# Editing a helical minibinder against a bacterial CsbD family protein

The target was a bacterial protein of the CsbD family, possibly a single domain of it, and the binder was a 77-residue miniprotein. No experiments were involved: all structures and binding effects were computational predictions.

Target sequence: MNAEILKGKWKEIKGEVKTKWGKLTDDDLTTVEGNEEKLLGLLQQRYGYARDKAEQDYKEFMDRYVKTDSTKR

Starting binder sequence: SRLPRRERQRLIRQTQQRRNYLVAQNNHYYRLLKRLAKQPRGSGGYQRKKRHWSRQYARYARQIRQASRYLQRLEAQ

Co-folded model of the target and the binder:
Amino acid sequence: MNAEILKGKWKEIKGEVKTKWGKLTDDDLTTVEGNEEKLLGLLQQRYGYARDKAEQDYKEFMDRYVKTDSTKR
Amino acid sequence: SRLPRRERQRLIRQTQQRRNYLVAQNNHYYRLLKRLAKQPRGSGGYQRKKRHWSRQYARYARQIRQASRYLQRLEAQ
Repeated sequence: MNAEILKGKWKEIKGEVKTKWGKLTDDDLTTVEGNEEKLLGLLQQRYGYARDKAEQDYKEFMDRYVKTDSTKR
Repeated sequence: SRLPRRERQRLIRQTQQRRNYLVAQNNHYYRLLKRLAKQPRGSGGYQRKKRHWSRQYARYARQIRQASRYLQRLEAQ
């Protein structure tokens, strides 16, 4: 579910990803191109997270994005 | 106890490089555990693999946190 949303709406989500995780560079965001595994790996590298922390923060971000997108309807 | 600026920057780079390696190892064992979780629990060696790979995952996770705390202290100088 989150992986499909991230891939399908990457252009929309990318700006919020950059705002949330300011250590990600523009080159990092180009490399991600909506790929969930690449995003999680870069979060681990830039923030020094173990995988479970990166997944937790990512899930919280995506849950918030989905709720915010719903409330704008 | 404050280090000269050049020495501090060298330690930051070295610690970042080491942390990148630790992240790669943590991910390696995470993926092994994910693949194992898709197998029946009666599969050969399931519990032994789960125990071993979980210990390795946790070991690298602790080392990532230690490296991150050290980096935070170096960057705060």

The site centred on a target loop, G48, Y49 and A50, flanked by helices carrying Q44 on one side and R51, D52 and E55 on the other. The binder faced it with R19, V23, N26, N27, Y30 and R31 from helix 1, and Y57, I64 and S68 from helix 2. Every edit was made in the binder, and each design was compared with its parent, the best design up to that point.

## K49->Q + S68->T

In helix 2, K49 had no stable target contact, while S68 hydrogen-bonded to the backbone of target G48. The variant showed improved predicted binding and became the parent. T68 kept that bond, Q49 stayed uninvolved, and binder N26 lost a hydrogen bond to target Q44. These contacts did not explain the gain.

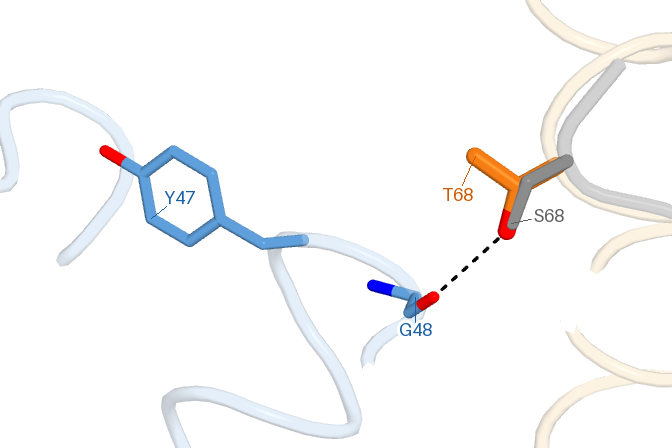
S68->T beside target Y47 and G48, with the old side chain gray, the new one orange and target residues blue. Dashes in these pictures mark polar contacts in a single prediction; only those that persist from model to model count as bonds in the text.

## R19->M + N26->V

In helix 1, R19 bonded to the backbone of target Q45 and lay against G48, while N26 touched target A50 and bonded to the R51 backbone. The edits yielded a much looser binder in the model and were discarded. M19 rested on target Q45, V26 only grazed Q44, and binder T68 lost its backbone bond. Valine's lack of a hydrogen-bonding side chain may have contributed.

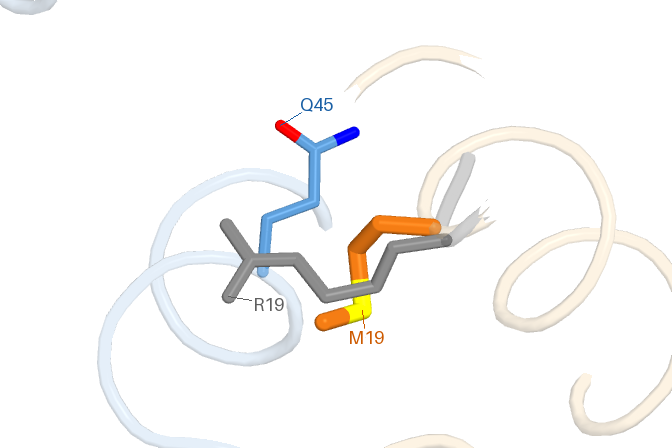
R19->M near target Q45, with the old binder superimposed on the new pose.

## A61->L

A61, in helix 2, lightly touched target A50. The predicted outcome relative to the parent was a large loss. No reliable binding pose emerged, suggesting that there was too little room for leucine against the target loop.

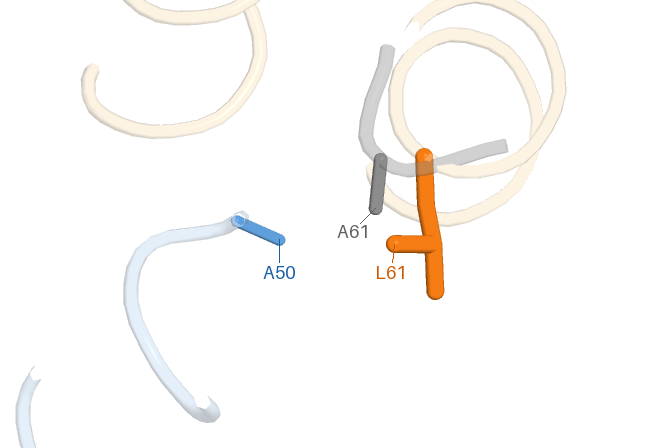
A61->L beside target A50.

## V23->Y + R31->M + Y57->S

V23 lay against target Q44, R31 formed a salt bridge with target E37 near the like-charged R51, and Y57 touched target D52, bonding to its backbone and side chain. Following these edits, the target was expected to be bound worse than by the parent. Y23 touched target Q44 and Q45 and bonded to the Q44 backbone, but M31 and S57 made no lasting contact. Releasing the acidic partners probably outweighed anything the new tyrosine added.

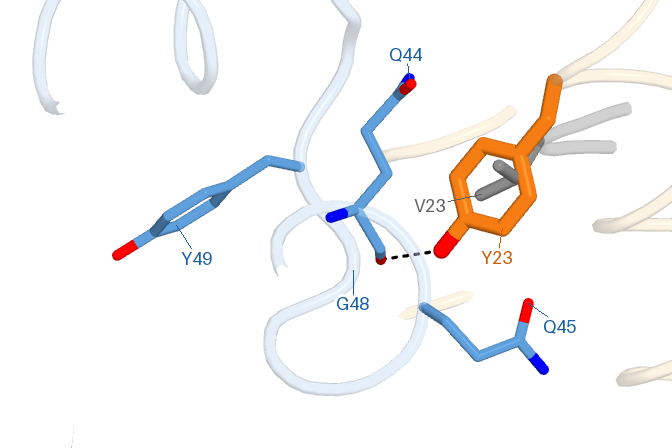
V23->Y with target Q44, Q45, G48 and Y49.

## A61->I

This design placed a beta-branched residue where A61 grazed target A50. It showed greatly reduced predicted binding. I61 pressed against A50, while binder N26 lost its own contact there. Together with the leucine result, this suggested that bulk at position 61 crowded the interface.

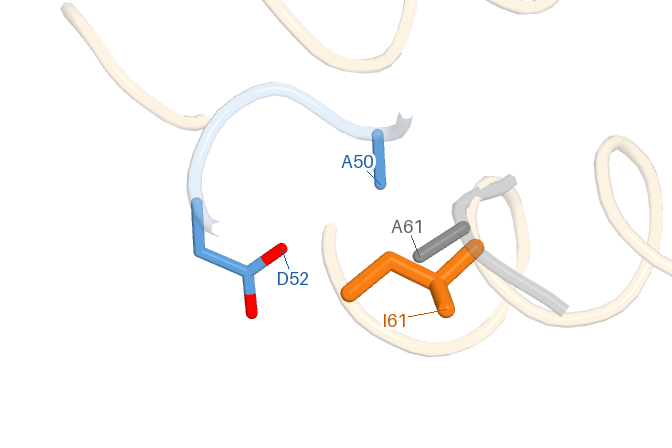
A61->I with target A50 and D52.

## N26->R + N27->A + Y30->R

Along helix 1, N26 engaged target A50 and the R51 backbone, N27 bonded to target Q44, and Y30 lay across target R51 and E55, bonding to the latter. The edits yielded a far looser predicted binder, with no dependable pose. Removing these polar contacts while bringing arginines near the positive R51 was a plausible cause, although no edit was isolated.

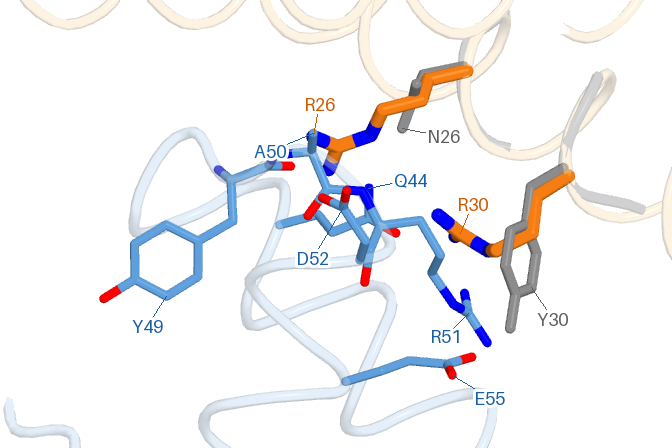
N26->R + Y30->R overlaid on the parent's pose, with target Q44, Y49, A50, R51, D52 and E55.

## R41->E

R41 sat in a binder loop, without persistent target contact. The computed outcome was a wash, and the parent was retained. E41 was equally uninvolved, which probably explained why reversing the charge mattered so little.

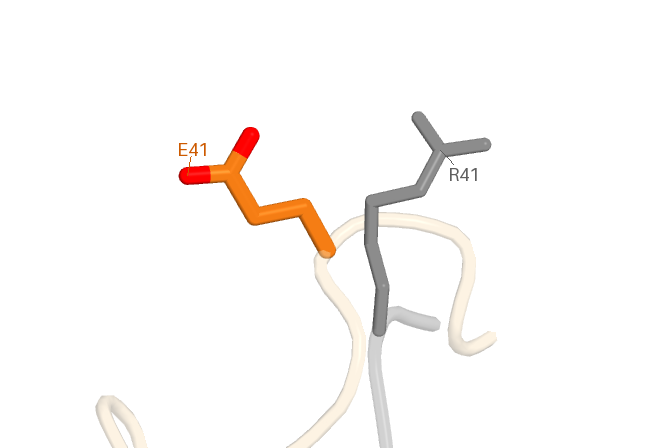
R41->E, with no target residue close enough to draw.

## R19->L + V23->Y + Y30->R

R19 contacted target Q45 and G48, V23 touched target Q44, and Y30 covered target R51 and E55. After these edits, the target was predicted to be bound far worse. The binder could not be placed with confidence. Y30->R, shared with an earlier large loss, was a reasonable suspect, since it replaced an aromatic ring beside R51 with a like charge.

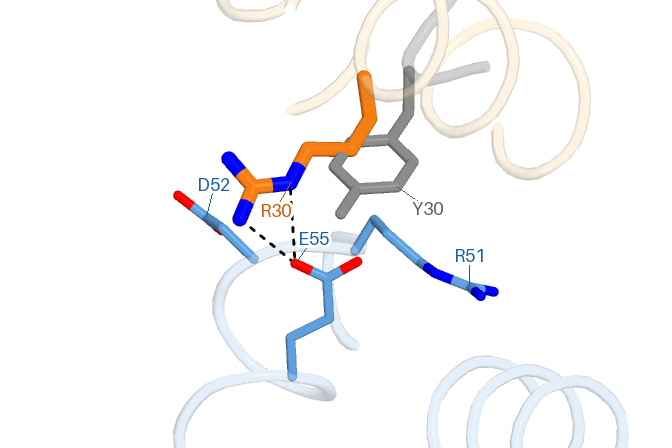
Y30->R with target R51, D52 and E55.

## Y57->R + I64->T

In helix 2, Y57 held target D52, and I64 covered target G48 and Y49. The variant showed reduced binding in the model. R57 formed no stable contact despite a charge complementary to D52, and T64 reached only G48. The shape of tyrosine and the nonpolar surface of isoleucine may both have mattered.

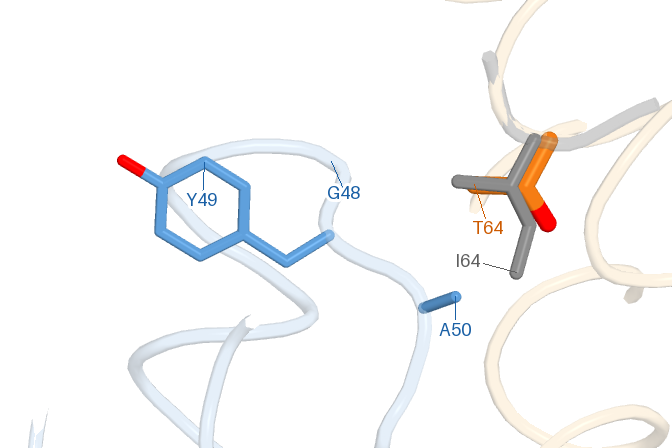
I64->T with target G48, Y49 and A50.

## R19->Y + N20->D + I64->T

R19 bonded to the backbone of target Q45, N20 brushed the same residue, and I64 lay on the target loop. These edits yielded a much looser modelled binder. Without a trustworthy pose, the effects of a bulky ring, a new negative charge and a smaller side chain over the loop could not be separated.

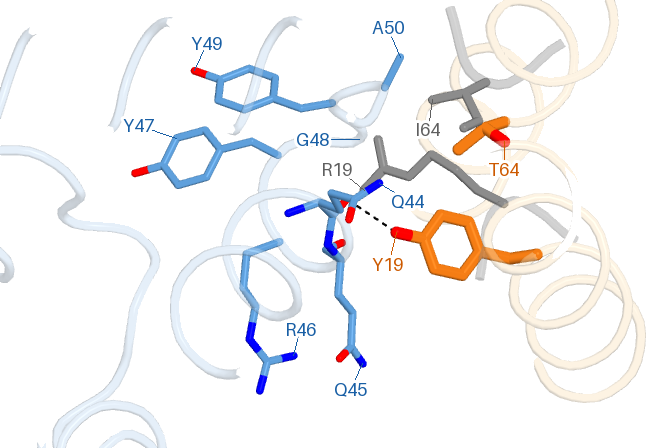
R19->Y + I64->T with target residues Q44 through A50.

## Q25->R

Q25, in helix 1, had no regular partner on the target. The predicted outcome was essentially no change, so the parent stayed. R25 found no partner either, consistent with a position outside the binding face.

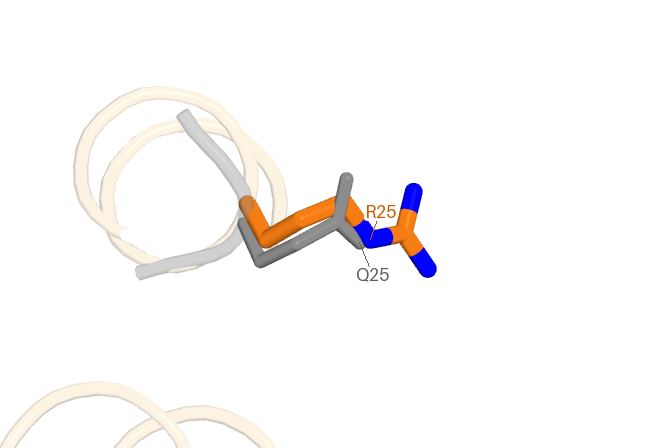
Q25->R, with no target residue within drawing range.

## R19->K + V23->A + Y57->R

R19 engaged target Q45 and G48, V23 met target Q44, and Y57 held target D52. With these edits, the target was expected to be bound far worse. The pose shifted: K19 touched target G48, A23 met target Q44, G48 and Y49, and R57 was disengaged. Binder N27 and Y30 lost their hydrogen bonds to target Q44 and E55. Shrinking position 23 while releasing D52 may have let the helices slide.

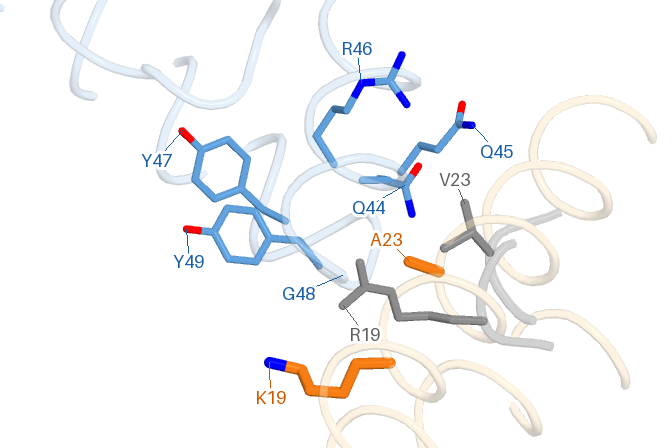
V23->A + R19->K with target residues Q44 through Y49.

## A61->L + T68->D

A61 skimmed target A50, and T68 bonded to the backbone of target G48. The variant showed sharply reduced predicted binding and no credible pose. Leucine alone had done likewise, so crowding at position 61 could account for the result, leaving the effect of aspartate unknown.

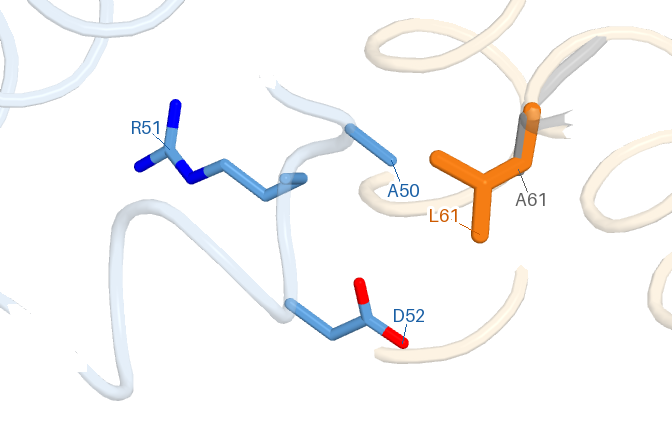
A61->L overlaid on the parent's pose, with target A50, R51 and D52.

## T15->V + Q16->I + R65->D

T15 and Q16 in helix 1 and R65 in helix 2 all lacked sustained target contacts. The edits yielded a tighter predicted binder, which became the parent. None of the new residues engaged the target, so direct contacts offered no explanation. An effect on the binder's own fold or charge was possible.

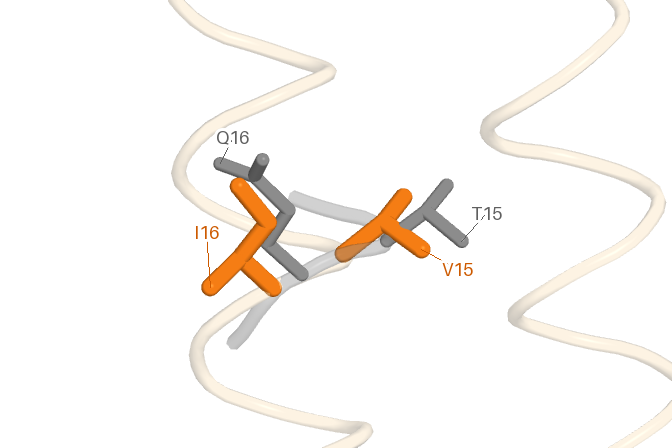
T15->V + Q16->I, with no target residue near enough to show.

## R19->L

R19 still bonded to the backbone of target Q45 and rested on G48. The predicted outcome was a gain, and the edit was carried forward. L19 lay against target Q45, binder N20 gained a hydrogen bond to Q45, and binder N27 and Y30 settled against target R51 and D52, respectively. Binder N26 lost its contact with target A50, and binder T68 its bond to G48.

Leucine may have allowed helix 1 to seat more favourably. Much the same rearrangement had accompanied R19->M + N26->V, which cast suspicion on V26 in that design. Likewise, the loss with R19->L + V23->Y + Y30->R probably arose from the other two edits.

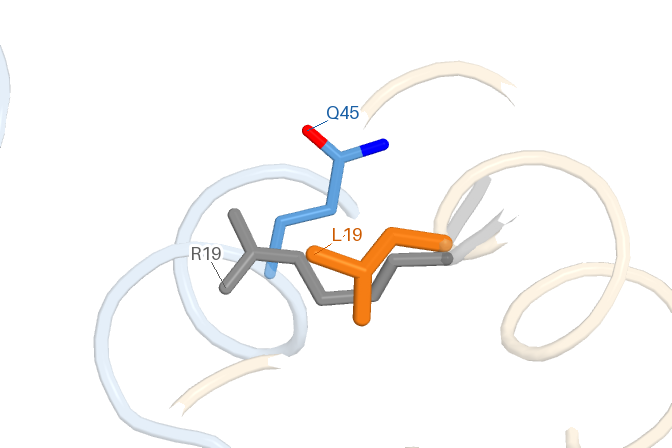
R19->L near target Q45, with the old binder superimposed on the new pose.

## L19->F + N27->L

L19 touched target Q45, while N27 bonded to target Q44 and lay against R51. Following these edits, the target was predicted to be bound far worse, and no reliable pose was found. Leucine could not supply the amide's hydrogen bond, and phenylalanine may have fitted poorly, but neither was tested alone.

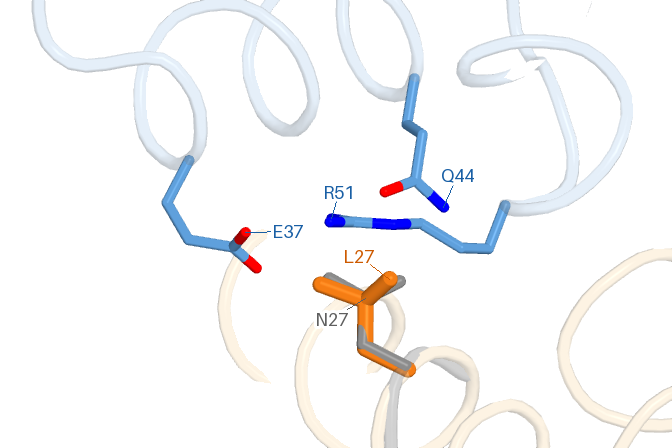
N27->L overlaid on the parent's pose, with target E37, Q44 and R51.

## V23->P

V23 met target Q44 from within helix 1. The variant showed reduced computed binding. P23 still touched Q44, but binder L19 left target Q45, and binder T68 and Q72 lost bonds to the backbones of target Q45 and R46. Proline lacks a backbone NH and may have distorted the helix enough to disturb contacts further away.

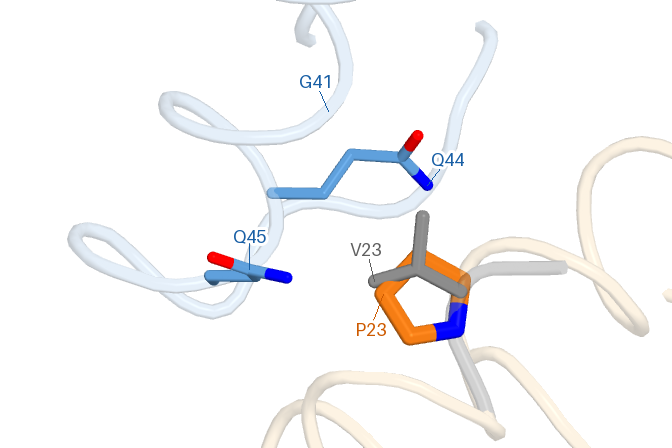
V23->P with target G41, Q44 and Q45.

## N20->V + R31->Y

In helix 1, N20 bonded to target Q45 and R31 paired with target E37. The edits yielded a far looser binder in the prediction, with no well-defined pose. Neither replacement could reproduce the original interaction, a likely cause, although their shares of the loss were unresolved.

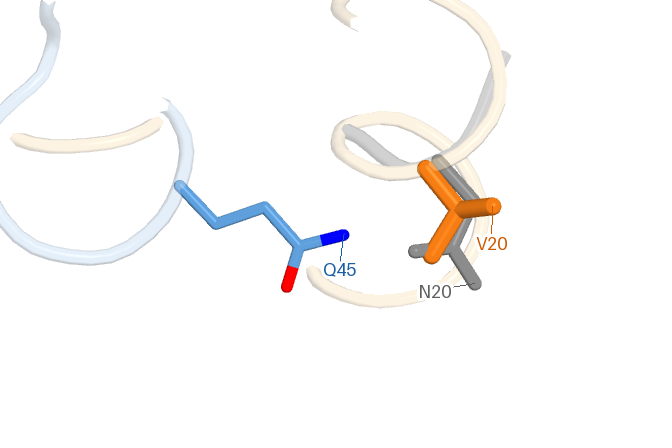
N20->V overlaid on the parent's pose, beside target Q45.

## The resulting design

The best design carried T15->V + Q16->I + R19->L + K49->Q + R65->D + S68->T. Its predicted binding was far better than that of the starting binder, and its interface was modelled with confidence.

Final binder sequence: SRLPRRERQRLIRQVIQRLNYLVAQNNHYYRLLKRLAKQPRGSGGYQRQKRHWSRQYARYARQIDQATRYLQRLEAQ

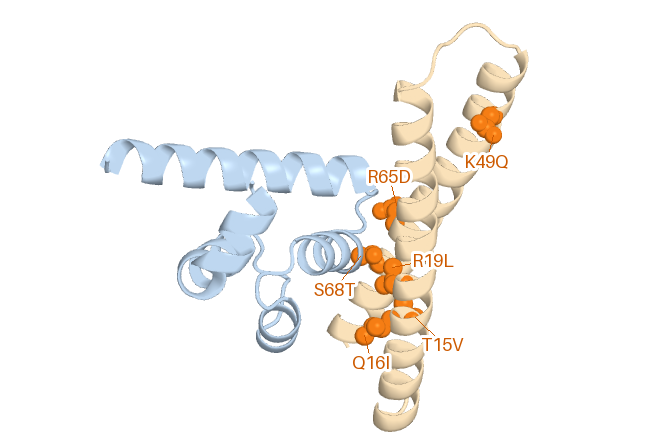
The whole final complex, with the target pale blue, the binder pale orange and side chains that differ from the start as orange spheres.

## What the target wanted from a binder

On helix 1, the predictions favoured aliphatic side chains interleaved with amides. Binder L19 and V23 lay against target Q45 and Q44, while N20, N26 and N27 hydrogen-bonded to those glutamines, with N26 also reaching the R51 backbone. The target's acidic residues were met by binder Y30 at E55, Y57 at D52 and R31 at E37, the tyrosines offering both a packing surface and a hydroxyl group. Support for these polar residues came from combined edits, so their individual importance remained an inference.

On helix 2, the predictions favoured a small alanine at position 61 against target A50. The best design also kept nonpolar I64 over target G48, while binder T68 touched target Y47 and G48 and bonded to the Q45 backbone. Binder Q72 and E75, never edited, engaged target R46 through a backbone hydrogen bond and a salt bridge.

The clearest things to avoid were bulk at position 61 and proline at position 23. Designs that replaced the interface asparagines or tyrosines were also consistently disfavoured, even when arginine offered a charge complementary to a nearby target acid.